# Side-chain swaps in a minibinder against an ATPase E subunit

The target was the H+-transporting two-sector ATPase E subunit from Cellulosilyticum.

Target sequence: MVTIEQKLTLFSKLLHQDIKEETDRKFYELEKEYEKISAESRLCTDKEANELIEQAKRKAESKKIELISKGKLCSKKETMLTKEKVVERFIAALEERIKTFILTPDYKSYLTKVISGLGSLKGYANPLVIYVTEHDLETNQEFIKEALMKIGISSNKLSFKQVGEEILGGLIIEDPALNMRIDESILAMLEENKDSIVEKITLAIGEVGGKDE

Starting binder: SEESEEEAERKAAMLAHIAIAFMSIIKSMSKDGSDSGDFFFKLVAETLEEMVEELEEIIEKLMS

Every structure and binding outcome below was predicted by computation, and none was measured.

## 1. Ala16Leu, Ala21Ser, Glu46Pro

In the binder's first helix, Ala16 touched target Phe27, and Ala21 touched target Ala204 and Ile205. Second-helix Glu46 formed a salt bridge with target Arg97. The variant was predicted to be harmful. In a different pose, Leu16 had no stable partner, Ser21 kept only Ala204, and Pro46 contacted Arg97 without the charge pairing. Proline may also have strained the helix.

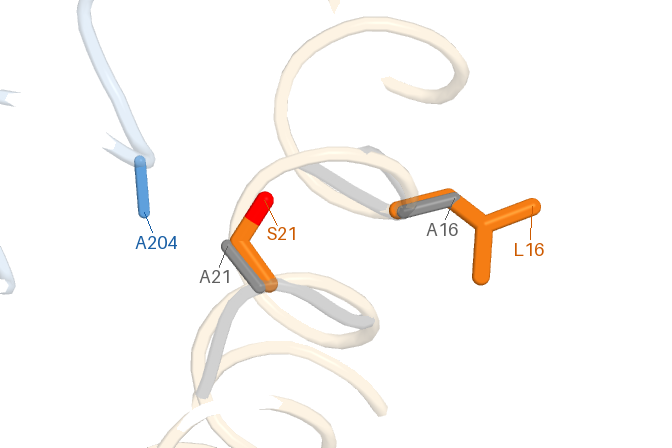
Ala16Leu and Ala21Ser near target Ala204, with the old binder overlaid on the new pose, old side chains gray, new ones orange and target residues blue. Throughout, dashed lines are the polar contacts of just the one model drawn; the description keeps to bonds found in a majority of the models.

## 2. Met14Leu, Ala21Leu, Leu43Tyr

Binder Met14 lay against target Glu78 and Thr82, Ala21 against Ala204 and Ile205, and Leu43 against Arg97 and Phe101. These swaps were predicted to be very harmful. No reliable pose emerged, though larger side chains at 21 and 43 could have crowded the interface.

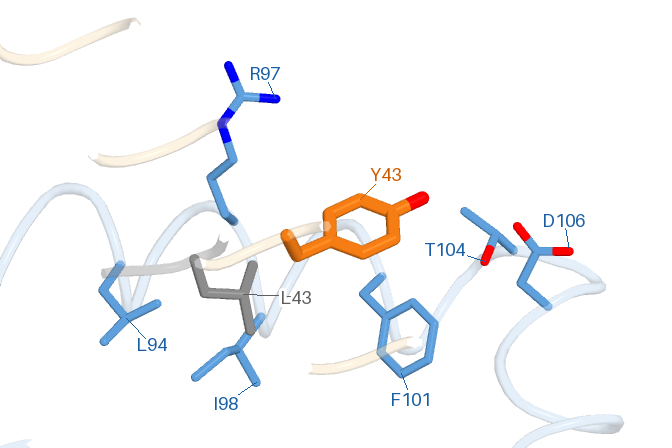
Leu43Tyr among target Leu94, Arg97, Ile98 and Phe101.

## 3. Ser30Leu, Glu46Asn, Met51Phe

Binder Ser30 had no lasting contact, Glu46 paired with target Arg97, and Met51 rested on target Arg89 and Phe90. The combination was predicted to be strongly harmful, and the binder could not be placed with confidence. A rigid ring at 51 may have fitted poorly, and asparagine both removed a charge and tends to weaken helices.

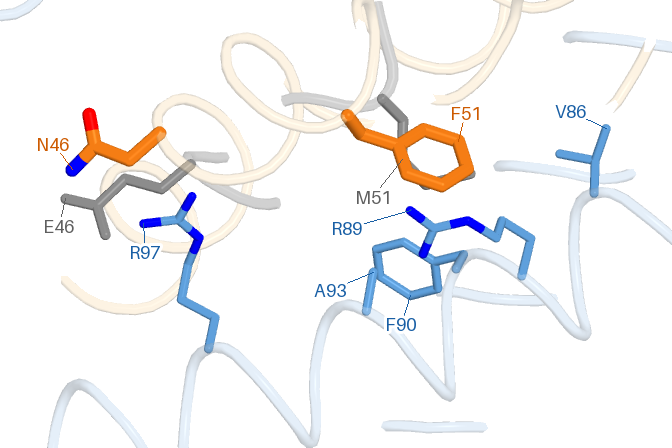
Met51Phe and Glu46Asn near target Arg89, Phe90 and Arg97, with the variant overlaid on the earlier pose.

## 4. Met14Ile, Met29Leu, Phe39Met

Binder Met14 contacted target Glu78 and Thr82, and Met29 grazed Ile197. Early in the second helix, Phe39 met target Phe101, Ser109 and Tyr110. This set was predicted to be helpful and became the parent sequence, the basis for further swaps.

As the pose shifted, Ile14 added target Cys74, Leu29 had no steady partner, and Met39 exchanged target Ser109 for Met189. Flexible methionine may have suited this hydrophobic patch better than a ring, although no swap was tested alone.

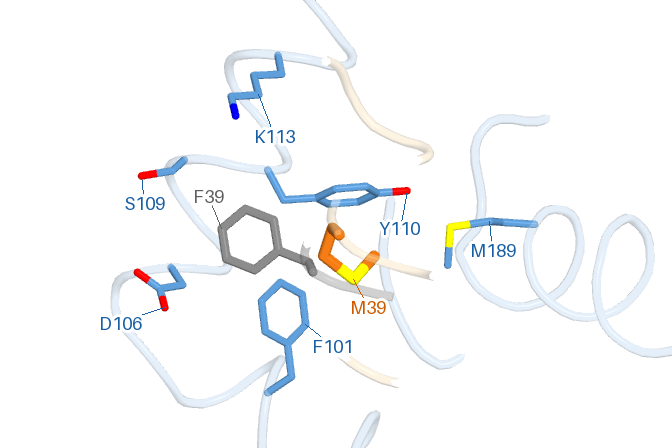
Phe39Met beside target Phe101, Tyr110 and Met189.

## 5. Lys11Met, Ile18Ala, Lys31Glu

Binder Ile18 sat against target Thr82, Val86 and Ile205, whereas neither lysine had a stable contact. The swaps were predicted to be severely harmful. Ala18 only brushed Val86 and Ile205, and positions 11 and 31 stayed unengaged. The binder moved, losing contacts that included its Lys42 salt bridge to target Asp106. Removing hydrophobic bulk at 18 was the likeliest cause.

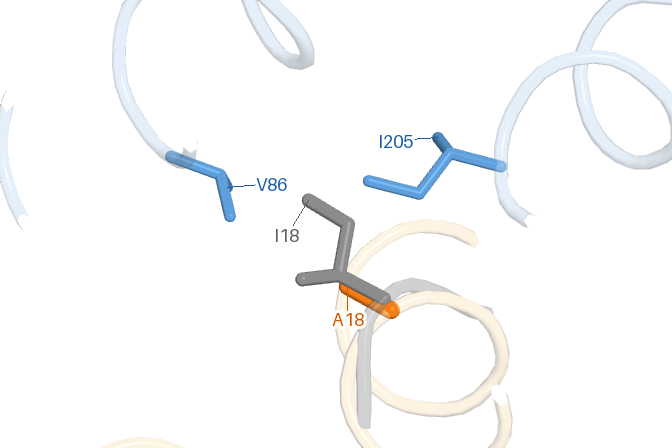
Ile18Ala near target Val86 and Ile205, with the old binder overlaid on the new pose.

## 6. Ala12Asn, Leu48Met, Met51Ile

Binder Ala12 had no regular partner. Leu48 and Met51 shared target Phe90, and Met51 also reached Arg89. Together the changes were predicted to be very harmful. Met48 and Ile51 kept those contacts, and Ile51 added target Ala93. The first helix shifted, however, gaining target Ile197, Lys200 and Ile201 while separating binder Ile18 from Thr82, Ala21 from Ile205 and Ile25 from Ala204. The local contacts did not explain so large a loss.

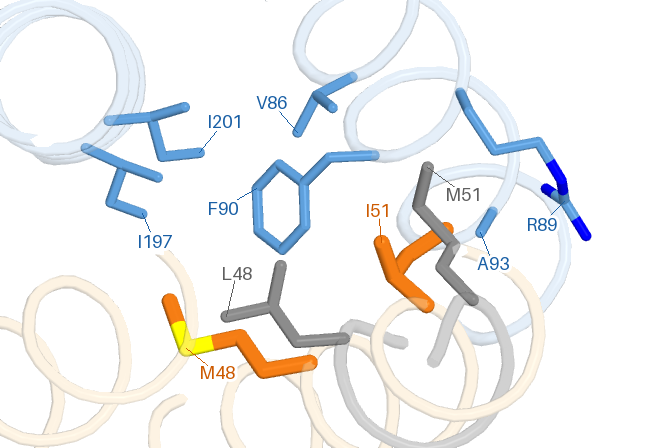
Met51Ile and Leu48Met around target Arg89, Phe90 and Ala93.

## 7. Glu6Ser, Glu9Tyr, Lys27Gly

None of these first-helix residues touched the target consistently. Replacing them was predicted to be harmful. In the shifted pose, Ser6 remained free, Tyr9 skimmed target Lys72 and Gly27 skimmed target Ile53. Serine and especially glycine favor helices less, so the cost may have been in the binder's fold.

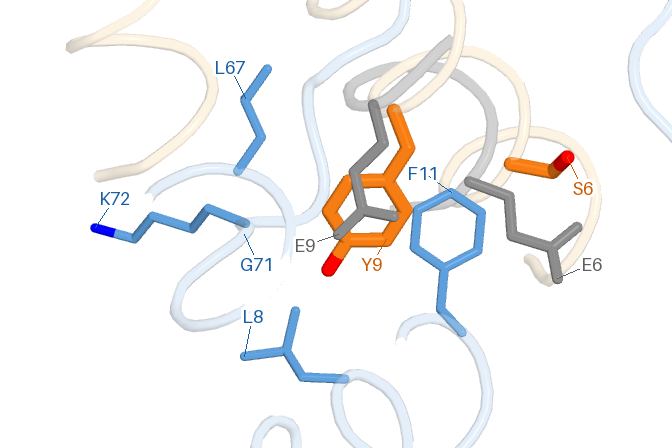
Glu9Tyr and Glu6Ser near target Leu67, Gly71 and Lys72, with the old binder overlaid on the new pose.

## 8. Glu9Lys, Ala13Glu, Phe40Asn

Binder Glu9 had no steady contact, and Ala13 touched target Lys72. Phe40 occupied a pocket lined by target Leu94, Met189, Leu190, Asn193 and Ile197. The variant was predicted to be highly harmful and yielded no dependable pose. Small, polar asparagine was probably a poor match for this mostly nonpolar pocket.

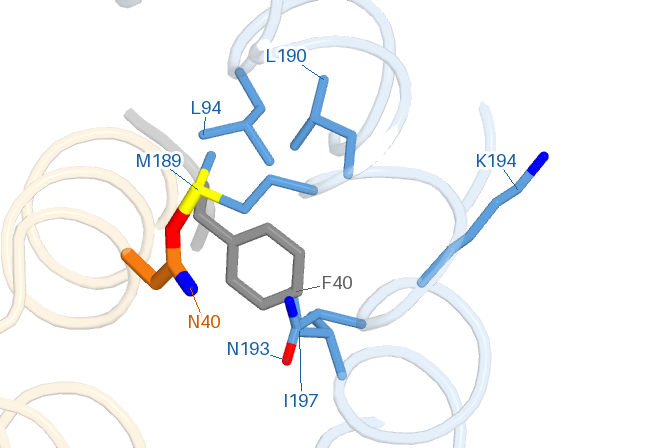
Phe40Asn among target Leu94, Met189, Leu190, Asn193 and Ile197.

## 9. Ala21Met, Lys31Tyr, Phe40Leu

Binder Ala21 faced target Ala204 and Ile205, Lys31 was unengaged, and Phe40 filled its pocket. These swaps, too, were predicted to be very harmful, leaving the binder's position uncertain. Leucine may have underfilled the pocket despite being hydrophobic, or methionine may have been too long for position 21.

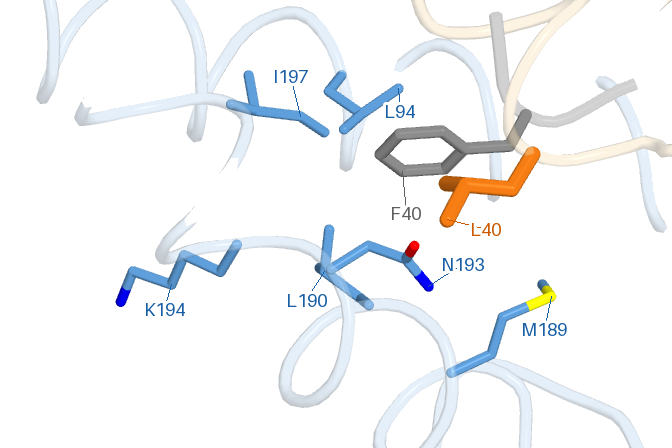
Phe40Leu among target Leu94, Met189, Leu190, Asn193 and Ile197.

## 10. Met39Tyr, Phe40Ile, Glu50Trp

Binder Met39 contacted target Phe101, Tyr110 and Met189, next to the Phe40 pocket, while Glu50 paired with target Arg97. The set was predicted to be strongly harmful. With the pose displaced, Tyr39 lost Met189 but reached target Asp106, Ser109 and Lys113. Ile40 touched only Tyr110 and Met189, and Trp50 lay on target Ala93. The new contacts apparently could not offset a largely vacated pocket and lost salt bridges.

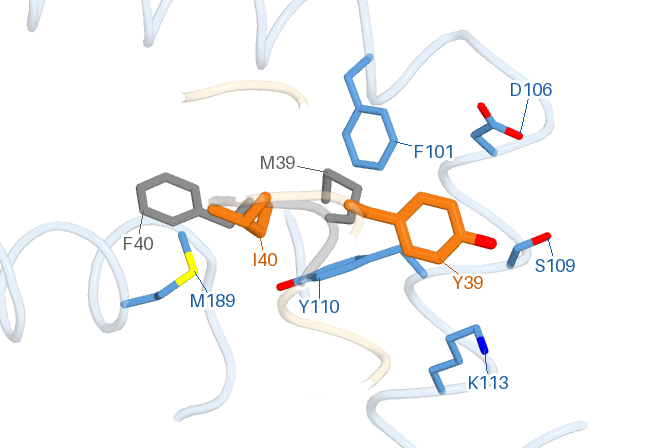
Met39Tyr and Phe40Ile near target Phe101, Tyr110 and Met189, with the old binder overlaid on the new pose.

## 11. Arg10Asp, Ala12Pro, Ala13Ser

Binder Arg10 formed a salt bridge with target Glu78, Ala12 was free, and Ala13 touched target Lys72. The changes were predicted to be harmful. Pro12 found target Ile68, but Asp10 and Ser13 had no stable partners, and binder residues 14, 18 and 21 lost contacts. Charge reversal and a proline within the helix were both plausible causes.

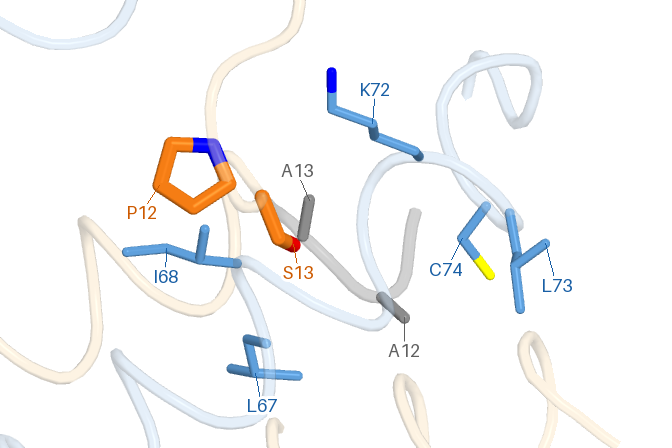
Ala13Ser and Ala12Pro near target Ile68 and Lys72.

## 12. Phe22Leu, Glu46Gln, Met51Ile

Binder Phe22 touched target Val86, Glu46 paired with Arg97, and Met51 lay on Arg89 and Phe90. This variant was predicted to be helpful and replaced the parent sequence.

Leu22 moved to target Ile201, Gln46 stayed against Arg97 without a salt bridge, and Ile51 kept its partners. Binder Lys42 lost target Asp106, but binder Ile26 gained target Ile4, Glu56 gained Phe11, and Glu50 added a bridge to Arg89. The smaller residue at 22 may have let the helices settle differently. Met51Ile had also appeared in variant 6, so the accompanying swaps evidently mattered.

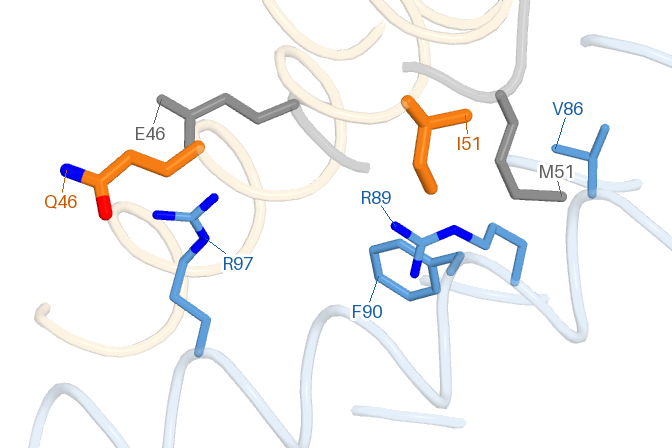
Met51Ile and Glu46Gln beside target Arg89, Phe90 and Arg97.

## 13. Ile18Ala, Ser36Leu, Phe40Leu

Binder Ile18 contacted target Thr82, Val86 and Ile205, and Phe40 held its pocket. In the loop, Ser36 made a backbone hydrogen bond with target Lys113. The combination was predicted to be severely harmful, and no trustworthy pose was found. Shrinking a hydrophobic anchor on each helix probably contributed, consistent with variants 5 and 9.

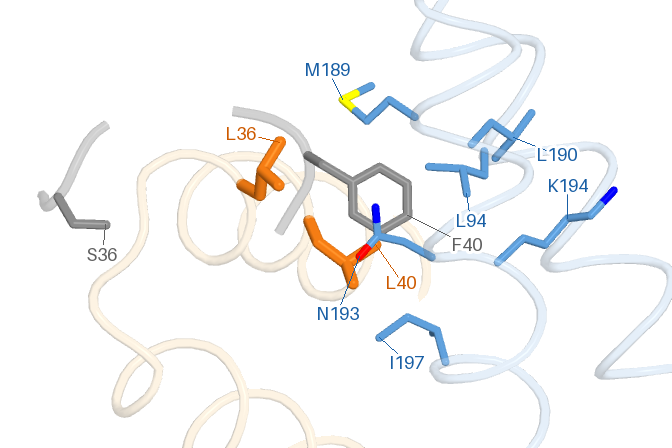
Phe40Leu and Ser36Leu, with target Leu94, Met189 and Ile197 drawn and the variant overlaid on the earlier pose.

## 14. Ala19His, Ile26Gly, Glu50Arg

Binder Ala19 touched target Phe11, Ile26 touched Ile4, and Glu50 bridged Arg89 and Arg97. These replacements were predicted to be very harmful. His19 and Gly26 had no lasting contacts, and Arg50 sat close to both target arginines. Repulsion and lost packing likely outweighed the contacts that the shifted binder gained around its loop.

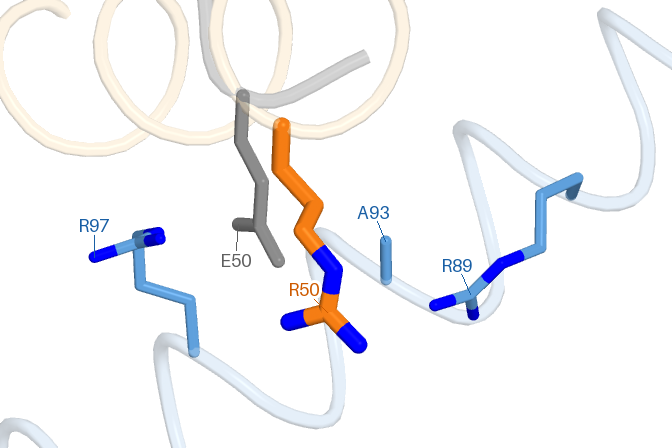
Glu50Arg near target Arg89, Ala93 and Arg97.

## 15. Phe40Tyr, Leu43Trp, Ile59Glu

Binder Phe40 sat in its pocket, Leu43 met target Arg97, Ile98 and Phe101, and Ile59 rested on target Phe11. The variant was predicted to be harmful. Tyr40 hydrogen-bonded to the backbone of target Asn193 but lost Leu94 and Ile197. Trp43 added target Ile186 and Met189, while Glu59 left Phe11. The larger rings may have displaced the helix, and glutamate was a poor substitute for nonpolar packing.

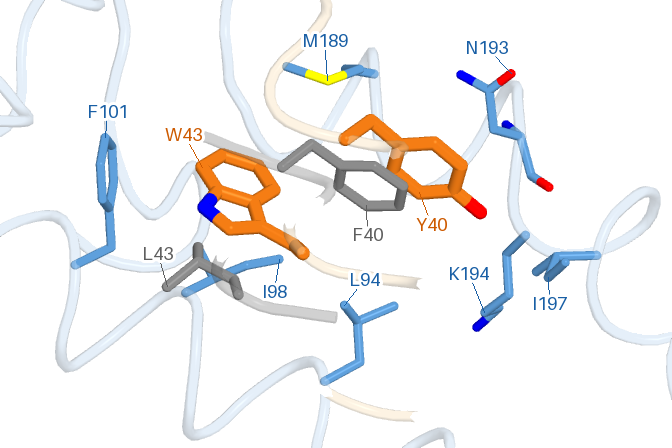
Phe40Tyr and Leu43Trp among target Leu94, Phe101, Met189 and Asn193.

## 16. Ala19Lys, Leu22Ile, Met23Leu

Binder Ala19 contacted target Phe11, Leu22 contacted Ile201, and Met23 lay across Ile4, Lys7, Leu8 and Phe11. The swaps were predicted to be highly harmful. The binder took a different pose in which none of the new residues held a contact. Lysine may have been too large beside Phe11, and the conservative swaps may have altered shapes that mattered.

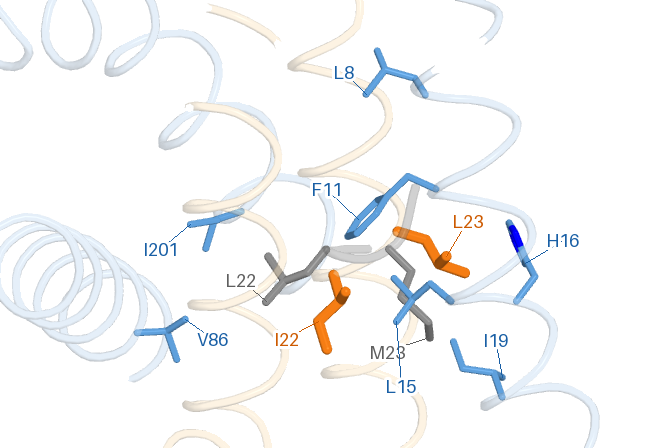
Met23Leu and Leu22Ile near target Leu8, Phe11 and Ile201.

## What the predictions favored

The best design was variant 12, carrying Met14Ile, Phe22Leu, Met29Leu, Phe39Met, Glu46Gln and Met51Ile. It was predicted to bind better than the start, with a confidently modelled interface.

Final binder: SEESEEEAERKAAILAHIAIALMSIIKSLSKDGSDSGDMFFKLVAQTLEEIVEELEEIIEKLMS

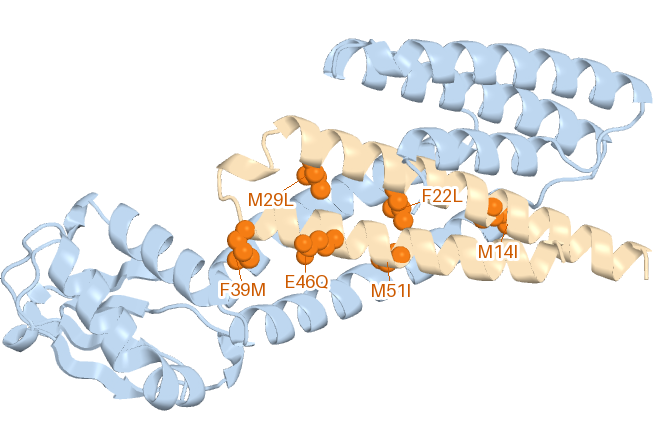
The final complex, with the target pale blue, the binder pale orange and side chains that differ from the start as orange spheres.

Because swaps came in groups, individual preferences remained inferences. On the binder's second helix, the predictions favored phenylalanine at 40, in the pocket around target Leu94, Met189 and Ile197. Every variant replacing it fared worse. Medium-sized hydrophobic residues suited 39 and 43 beside target Phe101, while binder Val44, Thr47, Leu48 and Ile51 covered target Phe90. Glutamates at 50 and 54 complemented target Arg89, with Glu50 also reaching Arg97, whereas 46 could be neutral glutamine.

On the first helix, the predictions favored isoleucine at 14 and 18 near target Thr82, leucine at 22 against Ile201, small alanines at 19 and 21, and arginine at 10 opposite Glu78. Binder Met23, Ile26 and Ile59 supplied nonpolar contact with the target's N-terminal helix, around Ile4 and Phe11.

The predictions argued against shrinking the anchors at 18 and 40, enlarging 19 or 21, placing positive charge at 50, and putting proline or glycine inside the helices.